The target is an anti-sigma factor from Nocardioides, possibly a single domain of the full protein.

Target sequence: MTTLDDRSPAATTTAQVRMSVPADSAFVYVLRSTAASMAARLDFTLDDIEDLRIAVGEAAALLVASATPGADLECTFAVTPGEVNVTLSTPSDVPLAVVTDSFAWQVLTTLTTSCTSTHDAGFAVVNLQVNSILPPEPQGTVA

Starting nanobody (VHH), numbered sequentially along the chain like the target: DVQLQASGGGSVQAGGSLRLSCVASQNVLGGRAPGWYRQVPGSQRERVALIVGSKPFYAGSVEGRFTISRDNAKNSIYLQMNNLKPEDSAVYYCRADGFGIYWGQGTQVTVSS

Predicted starting complex, target first:
């Protein structure tokens, strides 16, 4: 039973999927696949779906690299019309690897509308936001 | 099956130049994040240069010396490497990331003092 209800038509509807996987590179594909599946049910272009999938993979890999041994990676996908928010978190005693790997963060900032990272209360957290709002008219005809 | 073929490696004196090429058998290098990586034996592969959308990104150790470019008509990406240093010696791999991850077989670059 979720807190989301199809009887709330007048407000922006938010659907959430929450999942936990081992913080291990072998499971990153599950997060990438889930992200693509959720975006595919929205009005996201194939390019937007690809960008989100890549961004989720990059963020997950960064968190796996900093996770304490044996930890899980928690992921929440929150969707609203034209927008996907992904929050990834894992227990970590060290600063998020993105601080020490500017390359990965540059990729995330380029592929997403917004991305943030924090380290709070023993957890490394990354939040990604991708908007699929129609591009401005001149860019809507170019790949 | 998608194949990426990297070439252009070789031996060169410090200060020299090499140009690497990577040709894909299918249009996988026209995607969102193709790039070049390198690996020294006993170490993890490190990112060297990446094209995200149309914007190039470089590792700090190569910025100003290396230039990545893409030719979508030829399903190719390139890495122009100038002012090479011994620490640039590695096997260089091209990679495409889209609806799948594809790696080339690598090409050896050796820079002698």
């Amino acid at each position: 039973m979720t807190t989301l209800d199809d009887r709330s038509p007048a407000a922006t509807t938010t659907a959430q999927v929450r999942m936990s996987v081992p913080a291990d590179s072998a499971f990153v594909y599950v997060l990438r696949s889930t992200a693509a599946s959720m975006a595919a049910r929205l009005d996201f272009t194939l390019d937007d779906i690809e960008d989100l999938r890549i961004a989720v993979g990059e963020a997950a890999a960064l968190l796996v690299a900093s996770a304490t041994p044996g930890a899980d990676l928690e992921c929440t996908f929150a969707v609203t019309p034209g927008e996907v928010n992904v929050t990834l978190s894992t227990p970590s005693d060290v600063p998020l690897a993105v601080v020490t790997d500017s390359f990965a963060w540059q990729v995330l900032t380029t592929l997403t509308t917004s991305c943030t990272s924090t380290h709070d209360a023993g957890f490394a957290v990354v939040n990604l936001q991708v908007n699929s709002i129609l591009p401005p008219e001149p860019q809507g005809t170019v790949a | 099956d998608v194949q990426l073929q990297a070439s252009g490696g070789g031996s060169v004196q410090a200060g020299g130049s090499l140009r690497l090429s990577c040709v894909a058998s299918q249009n996988v290098l026209g995607g969102r994040a193709p790039g070049w990586y390198r690996q020294v034996p006993g170490s993890q592969r490190e990112r060297v240069a990446l094209i995200v959308g149309s914007k190039p990104f470089y590792a700090g150790s190569v910025e100003g010396r290396f230039t990545i470019s893409r030719d979508n008509a030829k399903n190719s990406i390139y890495l122009q490497m100038n002012n090479l240093k011994p620490e640039d010696s590695a096997v260089y791999y091209c990679r495409a990331d889209g609806f799948g991850i594809y790696w080339g077989q690598g090409t050896q670059v050796t820079v002698s003092s």

Every structure and outcome described here was predicted by computation, and none was measured.

The first variant carried F99R in CDR3, and computed binding went up. The binder's Phe99 had made no consistent contact, and Arg99 only grazed the target's Glu50 and Arg53, while the binder's Val52 gained packing against target Val107. A positive charge near Glu50 may have helped, but such light contact did not fully explain the gain. This variant became the working design.

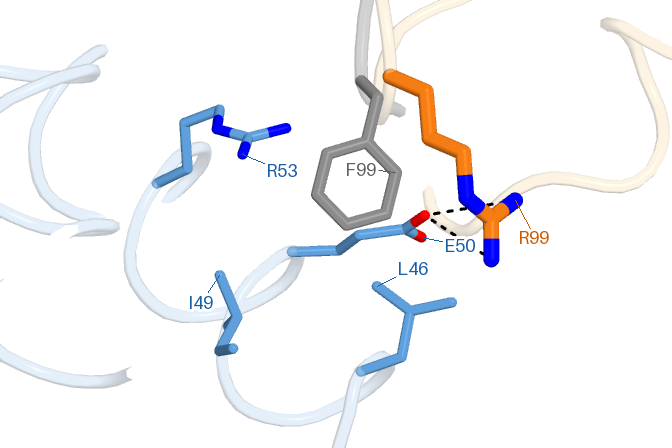
F99R beside target Leu46, Ile49, Glu50 and Arg53, with the old side chain gray, the new one orange and the target's residues blue. Here and below, any dashes link polar atoms that lie close in one sampled model; the discussion ignores those that don't recur across predictions.

With A33G in CDR1, the nanobody was far less likely to bind, by the model. Its Ala33 had packed against target Ile54, and with glycine there the complex could not be placed reliably. Glycine removes the methyl group and loosens the backbone, either of which could have unsettled the loop. Ala33 stayed.

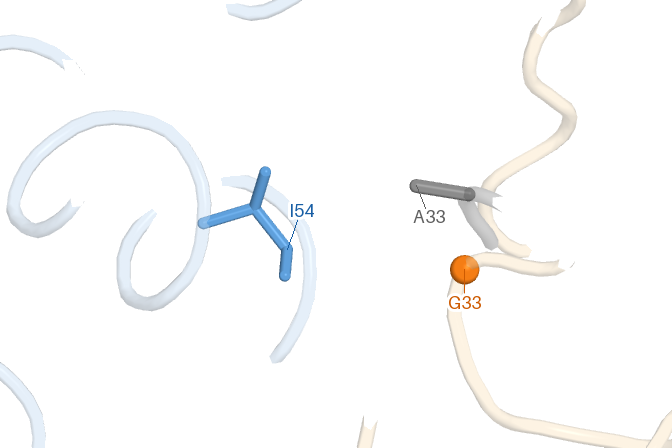
A33G and target Ile54.

D97S, in CDR3, sent computed binding sharply down. The binder's Asp97 had formed a salt bridge with the target's Arg32 and packed on its Ile54, whereas the serine variant had no dependable pose. Serine can hydrogen-bond but cannot balance an arginine's charge, which suggested that the carboxylate mattered. The swap was dropped.

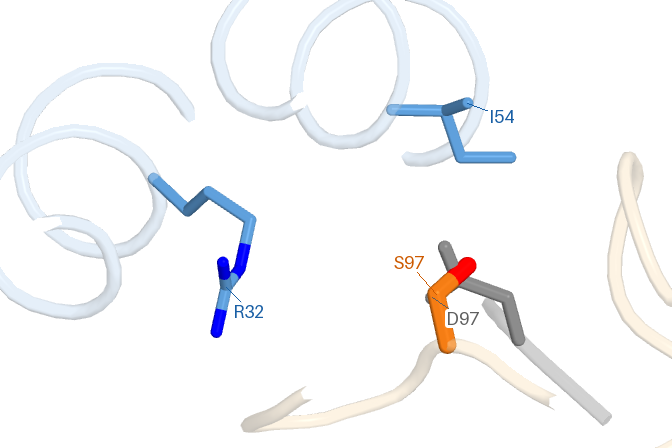
D97S with target Arg32 and Ile54.

F57L, in CDR2, left computed binding about level. Like the phenylalanine before it, the binder's Leu57 packed on target Phe103, Gln106 and Thr110, although the nanobody adopted a different pose. This helical patch seemed to accept an aliphatic side chain as readily as a ring. The working design kept Phe57.

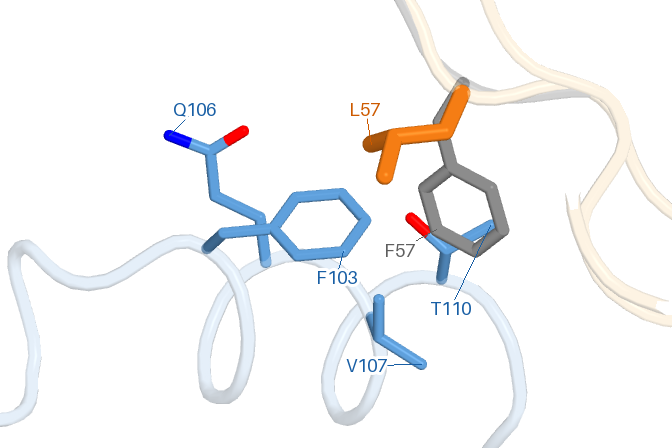
F57L against target Phe103, Gln106, Val107 and Thr110, with the old binder laid onto the new pose.

After G98Y in CDR3, the nanobody was about as likely to bind as before, by the model. Its Gly98 had made a backbone hydrogen bond to target Arg53, which Tyr98 merely brushed, and the binder's Arg32 gained packing on target Ile54. There was apparently room for a large side chain but little to gain from this one, and it was not kept.

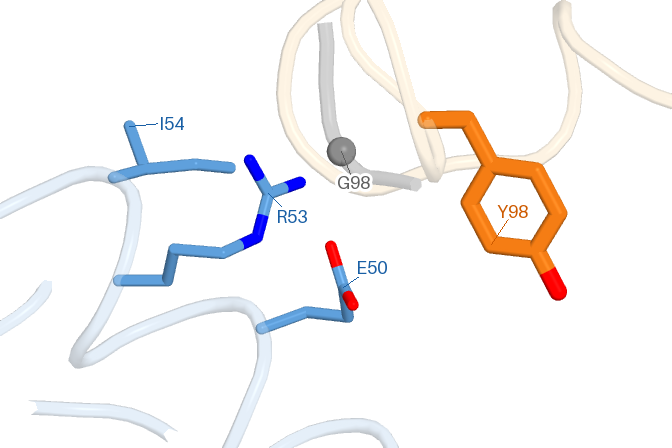
G98Y near target Glu50, Arg53 and Ile54.

Computed binding fell steeply with R32E in CDR1. The binder's Arg32 had packed against target Asp47 and Glu50 and formed salt bridges with Asp47 and Asp51. Glutamate gave no reliable pose, probably because it replaced those attractions with a negative charge facing an acidic cluster. The arginine was retained.

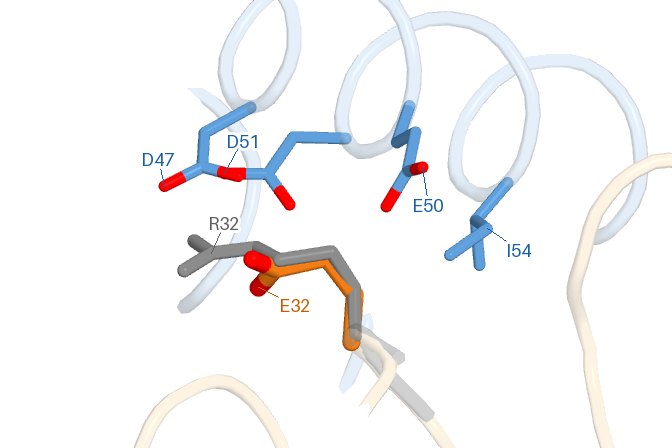
R32E with target Asp47, Glu50, Asp51 and Ile54, the variant laid onto the earlier design's pose.

The pair L50N/I101M made the nanobody much less likely to bind, by the model. The binder's Leu50, in CDR2, had packed on target Phe103, while Ile101, in CDR3, had just reached target Arg32. The variant could not be positioned with confidence. Polar asparagine is a poor partner for a phenyl ring and was a plausible cause, but the swaps were not separated. Both were discarded.

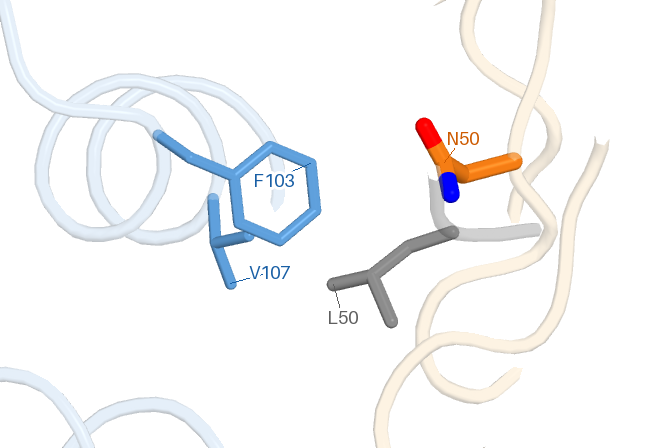
L50N with target Phe103 and Val107.

For V52L/I101K, computed binding dropped a long way. The binder's Val52, in CDR2, had packed against target Val107 and Leu111, Ile101 had lightly touched target Arg32, and no trustworthy pose emerged after the swaps. Leucine might have crowded a snug hydrophobic site, or lysine might have been repelled by the arginine. The working design was unchanged.

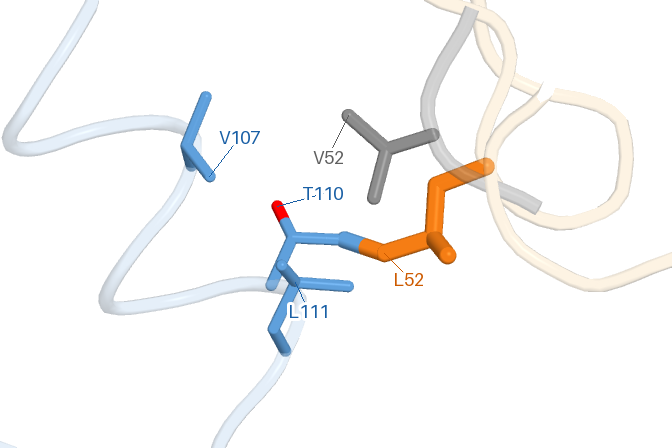
V52L with target Val107, Thr110 and Leu111.

G53K, in CDR2, made the nanobody more likely to bind, by the model. Its Gly53 had had no lasting contact with the target. Lys53 packed on target Asp51, Thr110 and Leu111, formed a salt bridge with Asp51 and hydrogen-bonded to the backbone of Thr110. The binder's Arg32 also gained a backbone hydrogen bond with target Glu50. Lysine seemed well suited to this spot, offering a hydrocarbon stem for packing and a charged tip for the acid. It joined Arg99 in the working design.

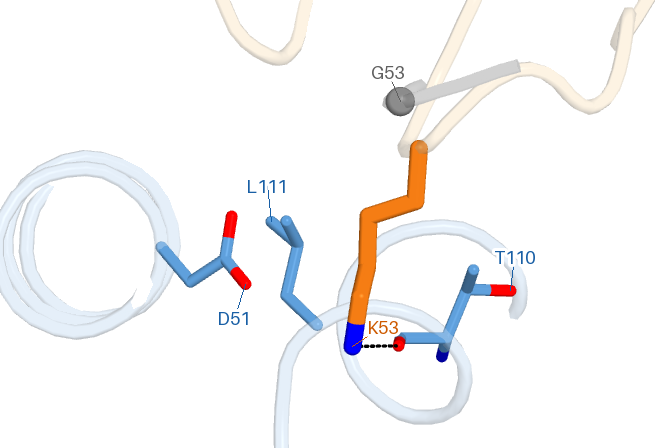
G53K among target Asp51, Thr110 and Leu111.

D97Y brought computed binding down heavily. The binder's Tyr97 packed on target Arg32 and Ile54 and hydrogen-bonded to Glu58, but the aspartate's salt bridge to Arg32 was gone. The binder's Lys53 also lost its packing and hydrogen bond with target Thr110, and the binder's Arg32 lost its backbone hydrogen bond with Glu50. As with serine, a neutral residue apparently could not replace the charge, even when it made contacts of its own. Asp97 remained.

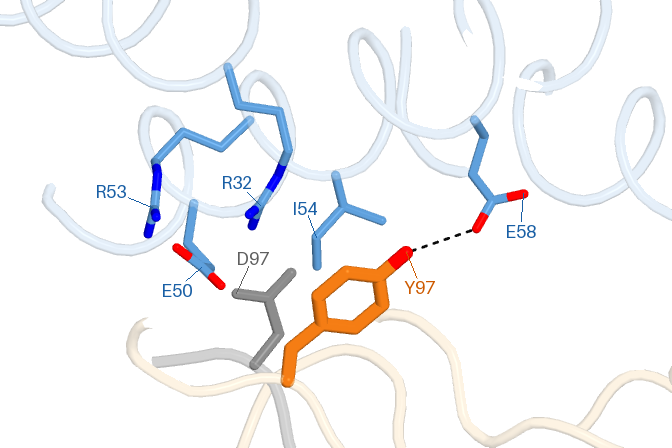
D97Y with target Arg32, Glu50, Arg53, Ile54 and Glu58.

The A33Q/V52N variant was less likely to bind, by the model. The binder's Gln33 still packed on target Ile54, as alanine had. Val52 had packed on target Val107, Thr110 and Leu111, whereas Asn52 kept only the Leu111 packing and hydrogen-bonded to the backbone of Val107. The binder's Leu50 picked up packing on Val107. Putting polar amides against hydrophobic residues may have cost more than the hydrogen bond returned, though neither swap could be blamed alone. The pair was set aside.

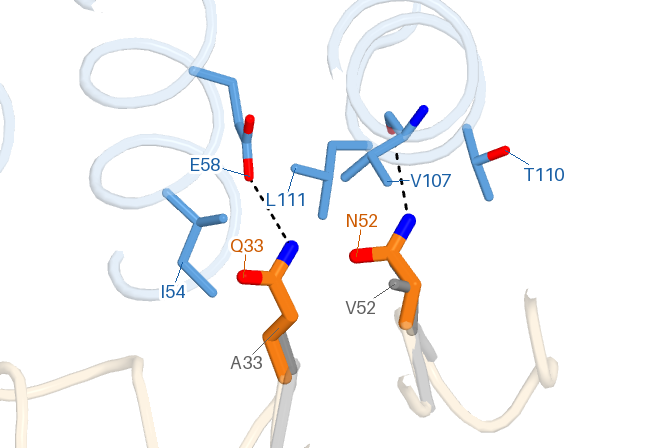
A33Q/V52N with target Ile54, Glu58, Val107, Thr110 and Leu111.

Under D97S/I101L, computed binding went far down. In place of the aspartate's salt bridge, the binder's Ser97 only skimmed target Arg32, Glu50 and Ile54, and Leu101 lost isoleucine's faint contact with target Arg32. Backbone hydrogen bonds from the binder's Arg32 to target Glu50 and from its Gly98 to target Arg53 also disappeared. D97S alone had been very costly in an earlier design, so it could account for this result, leaving the effect of leucine unknown. Neither was adopted.

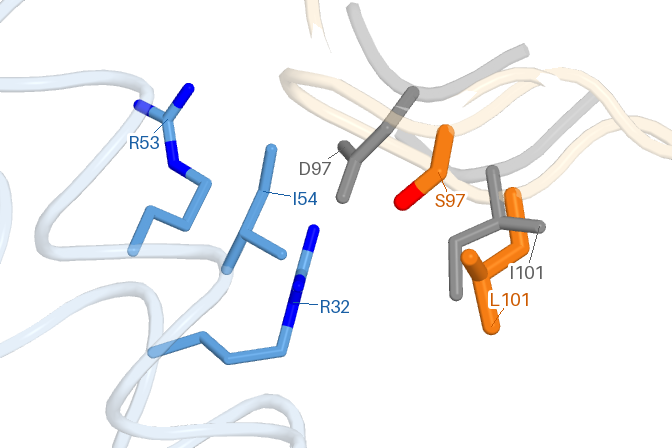
D97S/I101L with target Arg32, Arg53 and Ile54.

G31D/K53D left the nanobody far less likely to bind, by the model. Its Gly31, in CDR1, had lain at the edge of target Glu50, while Lys53 had paired with Asp51 and contacted Thr110 and Leu111. The variant had no reliable pose. Both swaps put negative charge near target acids, so repulsion and loss of the lysine's contacts were likely causes, in unknown shares. The working design stood.

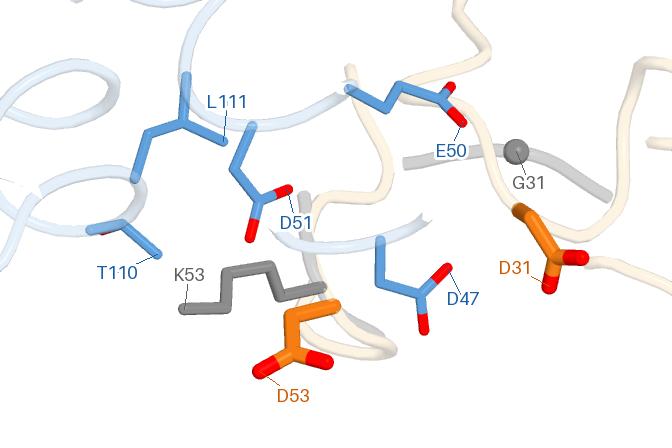
G31D/K53D with target Asp47, Glu50, Asp51, Thr110 and Leu111, the variant laid onto the earlier design's pose.

With F57L/G98R, computed binding went up. The binder's Leu57 kept the packing on target Phe103 and Gln106 but exchanged Thr110 for Val107, and packing on Thr110 passed from the binder's Lys53 to its Lys55. Arg98 gave up glycine's backbone hydrogen bond to target Arg53 and lightly touched Glu50 and Arg53. Extra positive charge near Glu50 or a better fit in CDR2 could have helped. F57L had been neutral in an earlier design and G98R was never tried alone, so the gain belonged to the pair. Both entered the working design.

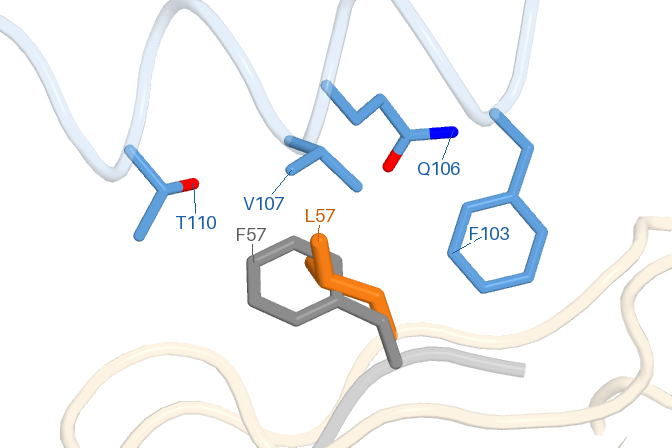
F57L against target Phe103, Gln106, Val107 and Thr110.

I101Y lowered computed binding. The binder's Ile101 had by now been packing on target Arg32, and Tyr101 both packed on it and hydrogen-bonded to it. The contacts did not explain the decline, and isoleucine was kept.

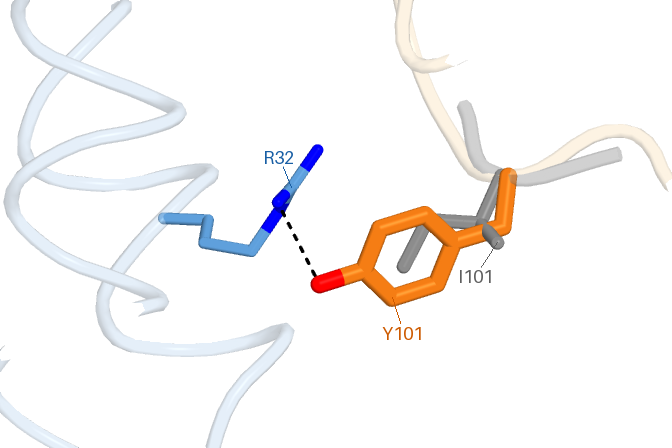
I101Y beside target Arg32.

The best design overall carried G53K/F57L/G98R/F99R. It was far more likely to bind than the starting nanobody, by the model, and its interface was predicted with confidence.

Final sequence: DVQLQASGGGSVQAGGSLRLSCVASQNVLGGRAPGWYRQVPGSQRERVALIVKSKPLYAGSVEGRFTISRDNAKNSIYLQMNNLKPEDSAVYYCRADRRGIYWGQGTQVTVSS

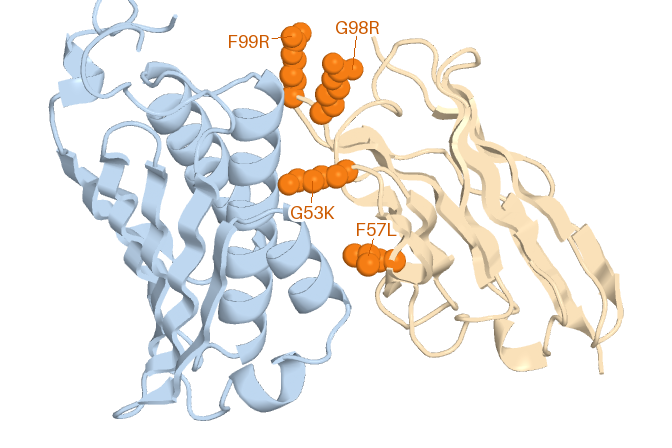
The whole final complex, with the target pale blue, the binder pale orange and the side chains that differ from the start as orange spheres.

The predictions favored a binder that matched the charges on this helical surface. They called for positive side chains at binder positions 32 and 53, with arginine facing target Asp47 and Asp51 and lysine reaching Asp51, Thr110 and Leu111. They also called for a negative one at 97, where aspartate paired with target Arg32 and Arg53. The binder's framework Arg47 formed a salt bridge with target Glu58, though it was never varied. Arginine was favored at binder position 99, and at 98 alongside Leu57, despite little direct contact.

The rest of the interface suited nonpolar side chains: the binder's Ala33 on target Ile54, Leu50 and the untested Ala59 on Phe103, Val52 against Val107, Thr110 and Leu111, and leucine or phenylalanine at 57 over Phe103 and Gln106. No variant that replaced the binder's Ile101 did as well as the design it came from.

The predictions argued against acids facing the target's Asp47, Glu50 and Asp51, against removing the binder's charge at 97, and against glycine at 33. Less firmly, since those swaps came in pairs, they disfavored polar residues at binder positions 50 and 52 and extra bulk at 52. An added hydrogen bond did not by itself ensure stronger computed binding.